The target was a flavin reductase family protein from the Terrabacteria group.

Target sequence: MIIHEPLDFWSCSGEILSRLHRGGVLCSVIDQLGRPNLITLGWGLIGPFYHGHPVLAIAVTPDRFSWHALEEVPEFTIAVPDDALAEAVAFCGKRSGRDVDKFKATKLTPVPGQQVRSFAVLECPINLECRTYTRVHPPHLLLTPEHRQKDLEHQHTIYFAEVLAAYRCRTG

Starting nanobody (VHH), numbered sequentially along the chain: QLQLVESGGGLVQAGGSLRLSCTASGSTDAMGWFRQGPGKEREFVAVIIVKSGSTYYVDSVKGRFTISRDNAKNTLYLQMNSLKSEDTAVYYCAAKQYGFKPKTYWGKGTRVTVSS

Computed backbone of the complex, before any changes:
Amino acid sequence: MIIHEPLDFWSCSGEILSRLHRGGVLCSVIDQLGRPNLITLGWGLIGPFYHGHPVLAIAVTPDRFSWHALEEVPEFTIAVPDDALAEAVAFCGKRSGRDVDKFKATKLTPVPGQQVRSFAVLECPINLECRTYTRVHPPHLLLTPEHRQKDLEHQHTIYFAEVLAAYRCRTG
Amino acid sequence: QLQLVESGGGLVQAGGSLRLSCTASGSTDAMGWFRQGPGKEREFVAVIIVKSGSTYYVDSVKGRFTISRDNAKNTLYLQMNSLKSEDTAVYYCAAKQYGFKPKTYWGKGTRVTVSS
């Protein structure tokens, strides 16, 4: 039996940012059919929004396999790893979920979410259930010279999401 | 246009078993089952990824339901064992193609009634 042990988001925010900075976090997505995938995100934004509610922003280019899942289902789970998961995090950043089942290949355990369809990751000490409230699709106004060379499929879609729940999964 | 045709629904007593089938008219990259009970929203039941054979289930059916696929017949199955009254629903087959634009297709559904 798996228990979702609540965490206080604001108490975890430093670790979330630390892991984004150092190797990245996992983003658990699910498409309309219920097909899951894991991708590694090496950056993001977190902070308070209206009424102090925790929100975050992530960005994914349209050429990434998981972009379709984020477009179809406005829900995802940010799973924050510890050092023991470095190899899995690297794998999820290098391989496409089109070609491989990321949960099977990494031996990470999907856990049903409380408020979203995307899976939590049992082995990750922090799981954040997120619901997208705004998407910002390209074309963007690219203000730096190095970015003006990017075609549309390499410009990121930015997903702003509210954090609905933060927890650690435990076997009971 | 991909066509999905479900069959195998019916009336069964609690504790009984049924096997649902869904035949697809063309190739698919993933296939799954959804259900909609009386007065409820359609909910995910199970999915199989065609290329890897990996399966995922909603927690309430784990250990009781098995999704599988016969590649030669292009047919999806759902073996439902130890049926409960809360499993009563219209069961829908769904399929996904990942061509130029990913598309999701839905069958018309097959009714399962579990009597206690």

Every structure and binding outcome described here was predicted by computation, and none was measured.

The first variant, P102I, was predicted to bind better than the starting nanobody. Proline at this CDR3 position had rested against the target's H68, while isoleucine reached both H68 and F65, probably covering these helical residues more fully. Elsewhere, the binder's I49 gained contact with target D101, and its Y98 switched hydrogen-bond partners from target D31 to R35. Binder Y56 lost its hydrogen bond to target D101, and binder D59 lost touch with target P112. This variant became the parent.

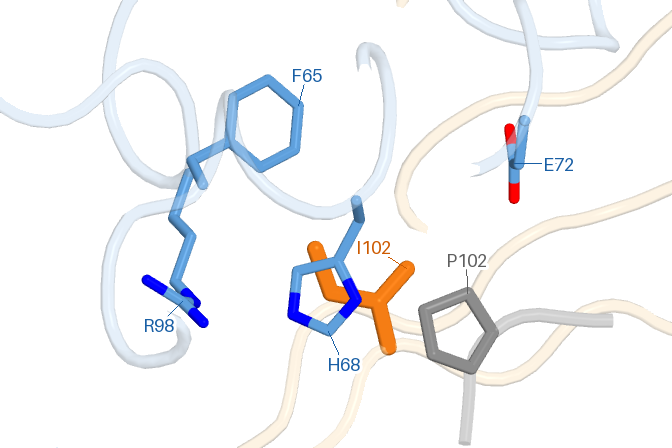
P102I is shown with the old side chain in gray, the new one in orange, and target residues F65, H68, E72 and R98 in blue. Only one of the repeated predictions is pictured each time, with dashes for its possible hydrogen bonds; the description keeps to bonds found in a majority of the models.

K96Q ranked far lower than the parent. The lysine, near the base of CDR3, had lain against the target's D31 and L33 and formed a salt bridge with its E72. Glutamine is polar but uncharged, so losing that bridge was a likely cause. The model could not place this variant reliably.

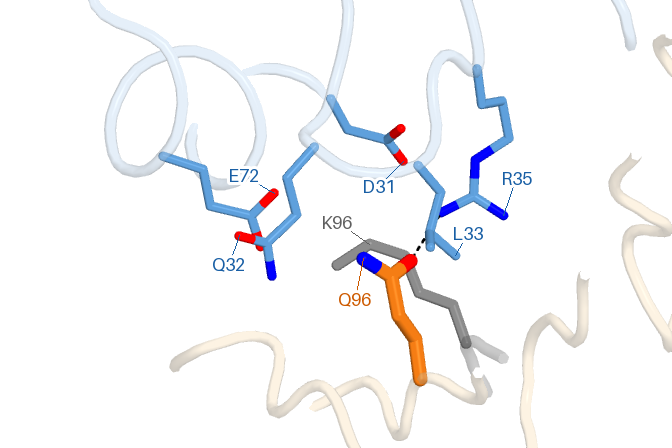
K96Q is shown with target residues D31, Q32, L33, R35 and E72.

K96Y underperformed badly in silico, and no dependable complex emerged. Tyrosine put a rigid, neutral ring where a flexible cation had sat near the target's acidic D31 and E72. Any packing it could offer against target L33 apparently did not make up for the lysine.

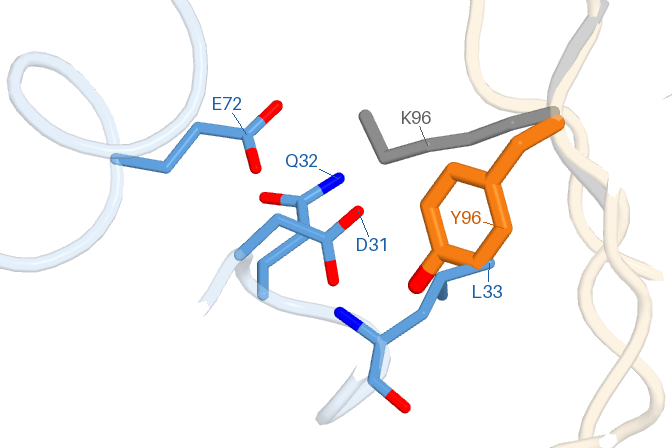
K96Y is overlaid on the parent's pose beside target D31, Q32, L33 and E72.

With K96T, the nanobody was much less likely to bind, by the model, and its position on the target was uncertain. Threonine is short and branched, with neither the reach nor the charge to pair with target E72 as lysine had. Excess bulk was therefore unlikely to be the sole problem at this position.

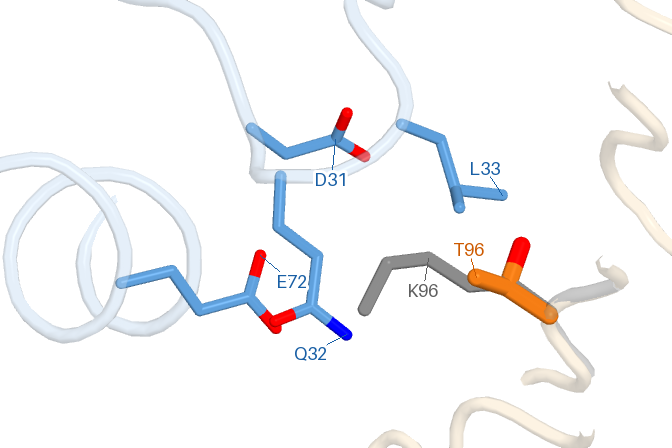
K96T is laid onto the parent's pose with target D31, Q32, L33 and E72.

S52E, in CDR2, came out ahead in the prediction. Serine had hydrogen-bonded to target D101 and shared a backbone hydrogen bond with target K104. Glutamate kept the K104 link, lay along the target's V100 and D101, and bonded to the D101 backbone. The added contact seemed to outweigh the cost of bringing two negative charges close together. Binder Y56 also settled against D101 and recovered its hydrogen bond there, and binder T104 added packing against target Q32, although binder Y98 no longer leaned on target R35. The parent now carried P102I+S52E.

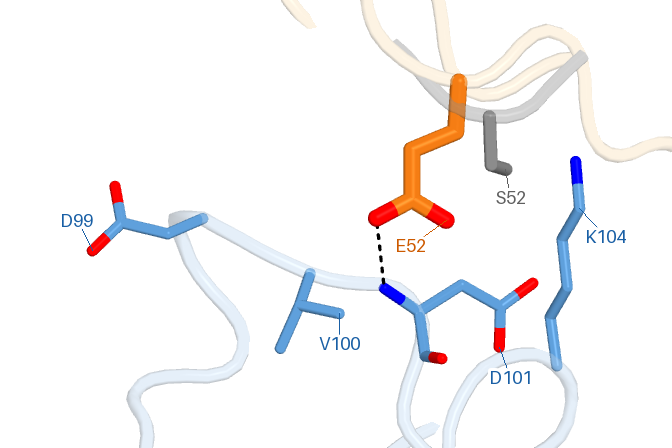
S52E appears alongside target residues D99, V100, D101 and K104.

S54T was predicted to bind far worse than this new parent. The CDR2 serine had sat against target D101 and hydrogen-bonded to it. Threonine retains a hydroxyl, so its extra methyl may have crowded the site or turned that hydroxyl away, but there was no trustworthy pose to confirm either idea.

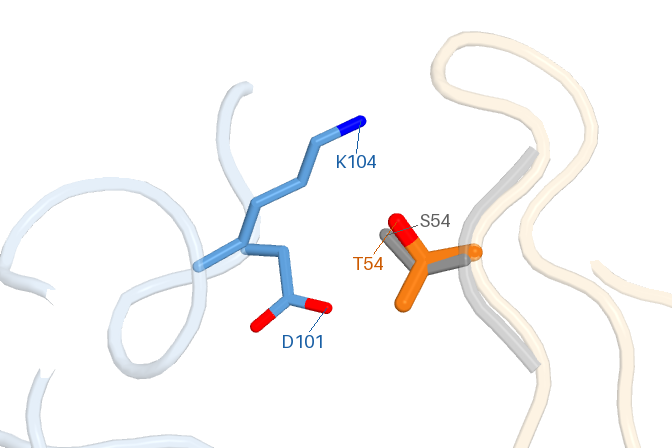
S54T is shown next to target residues D101 and K104.

G99Y fell far behind in the prediction. The CDR3 glycine had only grazed the target's R98, and the variant had no settled binding mode, so the contacts did not explain the drop. The loop may have needed glycine's backbone freedom, or there may have been no room for a ring.

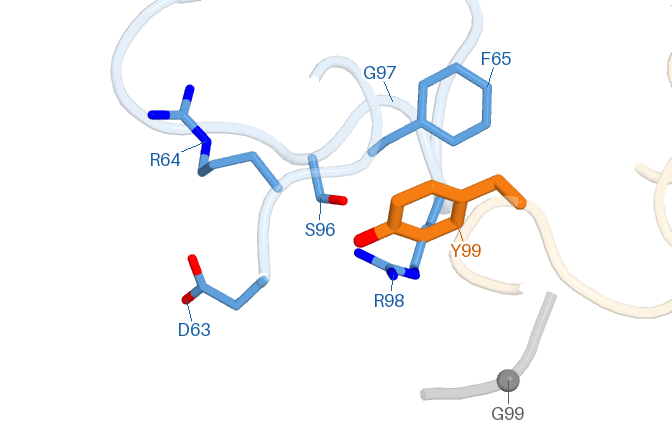
G99Y is superimposed on the parent's pose among target D63, R64, F65, S96, G97 and R98.

The change I49S ranked much lower than the parent. Isoleucine, at the start of CDR2, had touched both R35 on a target strand and D101 on a target loop. Although charged at their tips, these residues have carbon atoms that a hydrophobic side chain can cover. Serine was probably too small and polar to do so, and the complex could not be modelled with confidence.

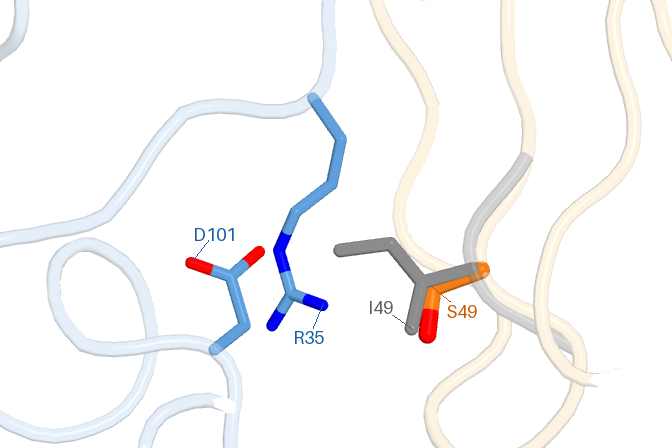
I49S is placed on the parent's pose with target R35 and D101.

V47W strongly underperformed in silico. This framework valine had fitted against the target's L33, G34 and R35. Because glycine has no side chain, the two proteins could approach closely there, and an indole plausibly forced them apart. The variant found no convincing placement.

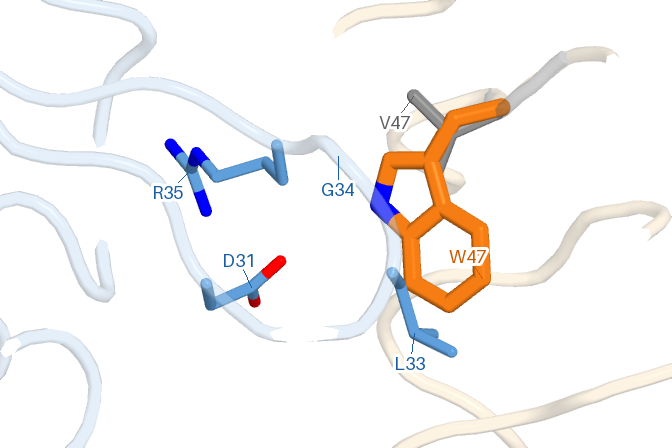
V47W is overlaid on the parent's pose near target D31, L33, G34 and R35.

By the model, Y98R was far less likely to bind. The CDR3 tyrosine had hydrogen-bonded to target R35 and nestled against the target's F65 and R98. The new arginine made no lasting contact with the target, perhaps because those target arginines repelled it. Binder A30 picked up contact with target R35, but binder V47 lost its own, and binder K96 came away from target D31.

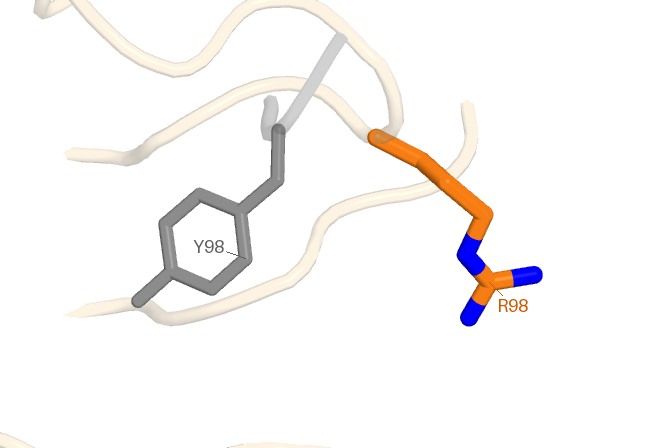
Y98R is shown with the parent laid onto the variant's pose.

S54Y came out far behind the parent in the prediction, leaving the bound arrangement unresolved. Tyrosine carries its hydroxyl much farther from the backbone than serine does, and probably could not reproduce the close hydrogen bond to target D101. Together with S54T, this suggested that the position needed a small side chain and that a hydroxyl alone was insufficient.

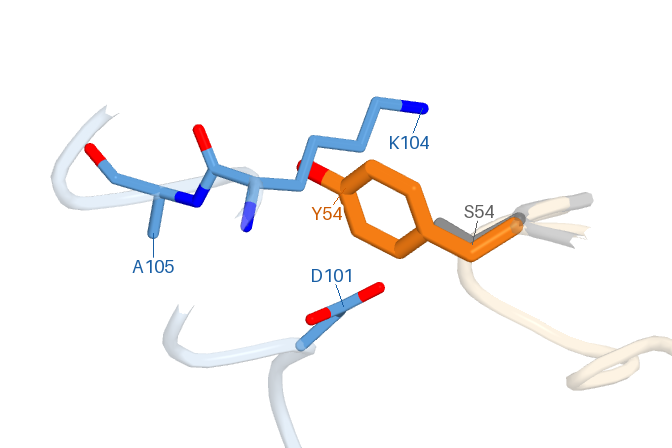
S54Y is set on the parent's pose beside target D101, K104 and A105.

I49A was predicted to bind much worse, and it gave no reliable pose. Alanine is nonpolar, but its methyl could hardly span target R35 and D101 as isoleucine had. Since serine had fared similarly, lost volume was a more likely explanation for both results than added polarity.

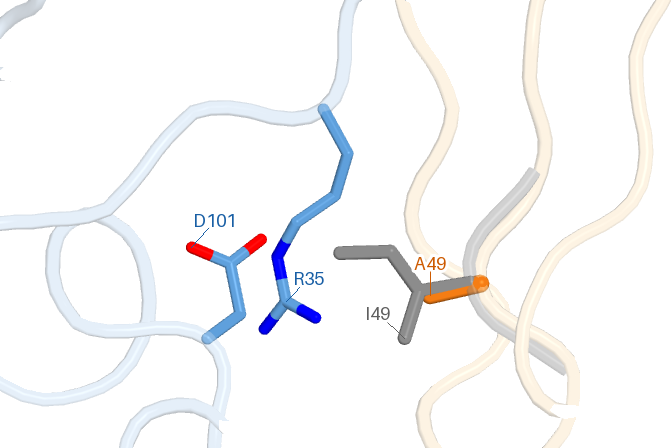
I49A is superimposed on the parent's pose with target R35 and D101.

K96W ranked far below the parent. Tryptophan offered ample hydrophobic surface for target L33, but no positive charge for target E72, and it may also have been too wide for the lysine's space. How this variant would sit on the target remained unclear.

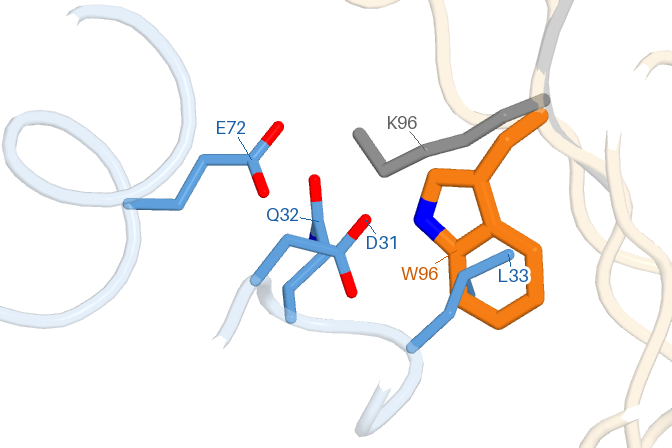
K96W is laid over the parent's pose among target D31, Q32, L33 and E72.

Y98W underperformed by a wide margin in silico, with no well-defined complex. Tryptophan preserved aromatic character, but it is larger than tyrosine and lacks the hydroxyl. Alongside Y98R, this implied that bonding to target R35 while fitting against target F65 and R98 depended on tyrosine's particular shape and chemistry.

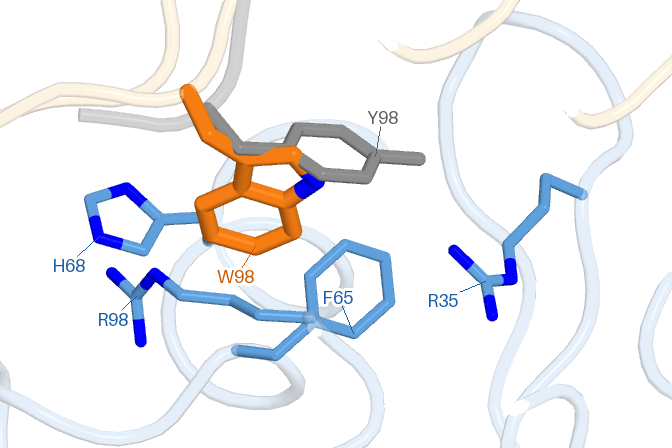
Y98W is overlaid on the parent's pose with target R35, F65, H68 and R98.

K96M made binding much less likely, by the model, and yielded no credible pose. Methionine approximates lysine's long, flexible chain and could in principle have lain against target D31 and L33, but it cannot form a salt bridge. Every neutral replacement tried here had ranked far lower whatever its shape, pointing to the charge pair with target E72 as the feature that mattered.

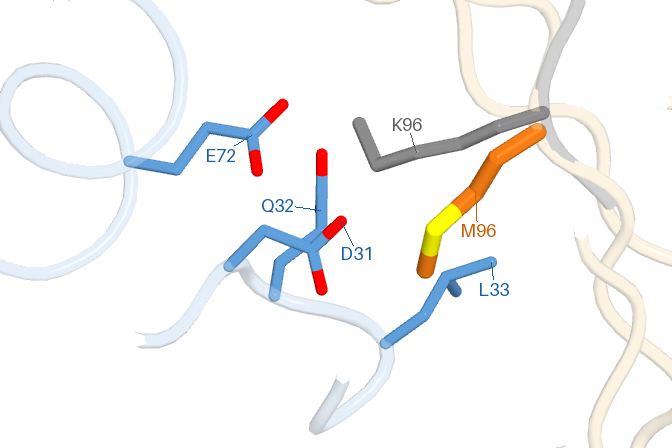
K96M is placed on the parent's pose near target D31, Q32, L33 and E72.

For T104R, predicted binding was far worse. Threonine, near the end of CDR3, had both touched and hydrogen-bonded to the target's loop residue Q32. Arginine can also donate hydrogen bonds, but its long chain probably overshot so close a partner. The model did not settle on a pose.

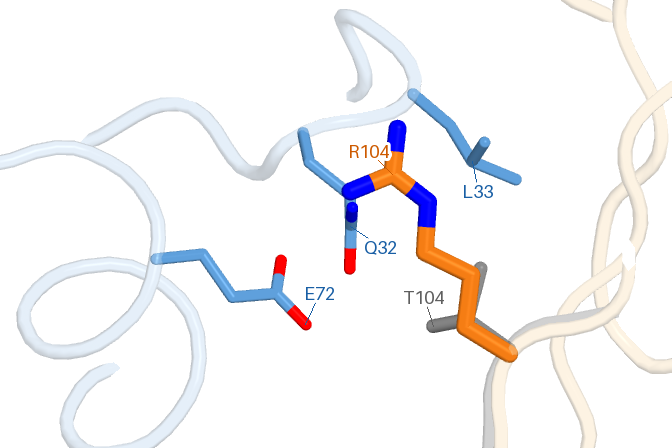
T104R is set on the parent's pose alongside target Q32, L33 and E72.

T104H also ranked much lower and could not be positioned with any certainty. Histidine is shorter than arginine and usually neutral, so charge alone was unlikely to explain both results. A compact side chain with a hydroxyl near the backbone seemed to suit target Q32.

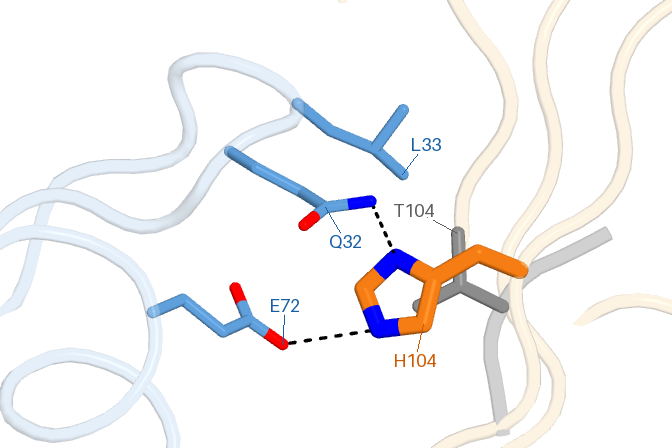
T104H is shown with target residues Q32, L33 and E72.

A30T, in CDR1, outperformed the parent by a large margin in silico. Alanine had only brushed target L33, whereas threonine pressed against both L33 and R35, probably filling a gap beside them. Other contacts appeared as well: binder E52 formed a salt bridge with target K104, binder A94 met target L33, and binder Y98 gained a backbone hydrogen bond with target R98. The benefit may thus have come partly from better seating of the whole nanobody. The change was kept.

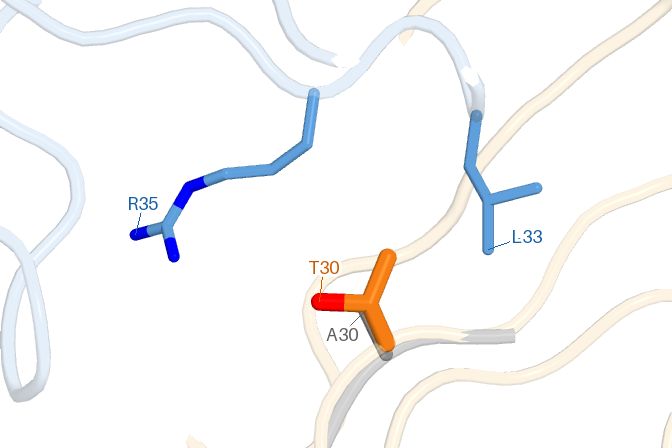
A30T is shown beside target residues L33 and R35.

The highest-ranked design was A30T+S52E+P102I. It was predicted to bind far better than the starting nanobody, and its interface was modelled with confidence.

Final sequence: QLQLVESGGGLVQAGGSLRLSCTASGSTDTMGWFRQGPGKEREFVAVIIVKEGSTYYVDSVKGRFTISRDNAKNTLYLQMNSLKSEDTAVYYCAAKQYGFKIKTYWGKGTRVTVSS

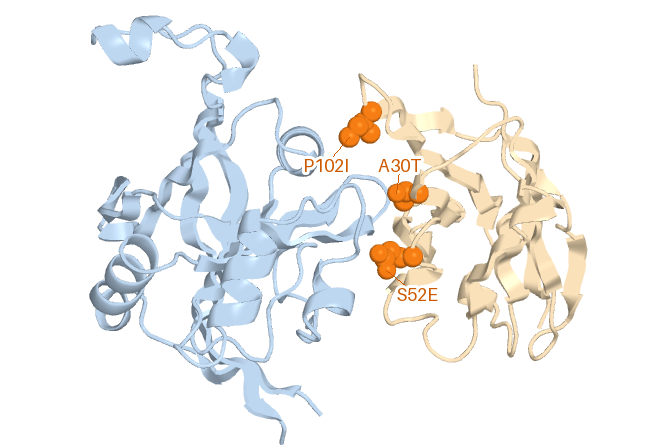
The whole final complex is shown with the target in pale blue, the binder in pale orange, and the side chains that differ from the start as orange spheres.

Overall, the predictions favored a binder that closely enclosed the target's L33, G34 and R35. The binder's T30, F34, F44, V47, A94 and W106 gathered around L33, while its I49 reached from target R35 to D101. Side-chain size appeared important here: threonine was preferred to alanine at 30, valine to tryptophan at 47, and isoleucine to smaller residues at 49. F34, F44, A94 and W106 were never varied, so their roles rested on modelled contacts alone.

Around this core, the predictions favored a positive lysine at binder position 96 for target E72, a compact threonine at 104 for target Q32, tyrosine at 98 for target R35, F65 and R98, and a hydrophobic isoleucine at 102 for target F65 and H68. Target D101 was best served by a small hydrogen-bonding serine at 54, accompanied by the unvaried binder Y56 and by a glutamate at 52 that could also pair with target K104. The changes to avoid, by the model, were neutralizing binder position 96, shrinking 49, exchanging the tyrosine at 98 for arginine or tryptophan, and adding bulk at 47, 54, 99 or 104.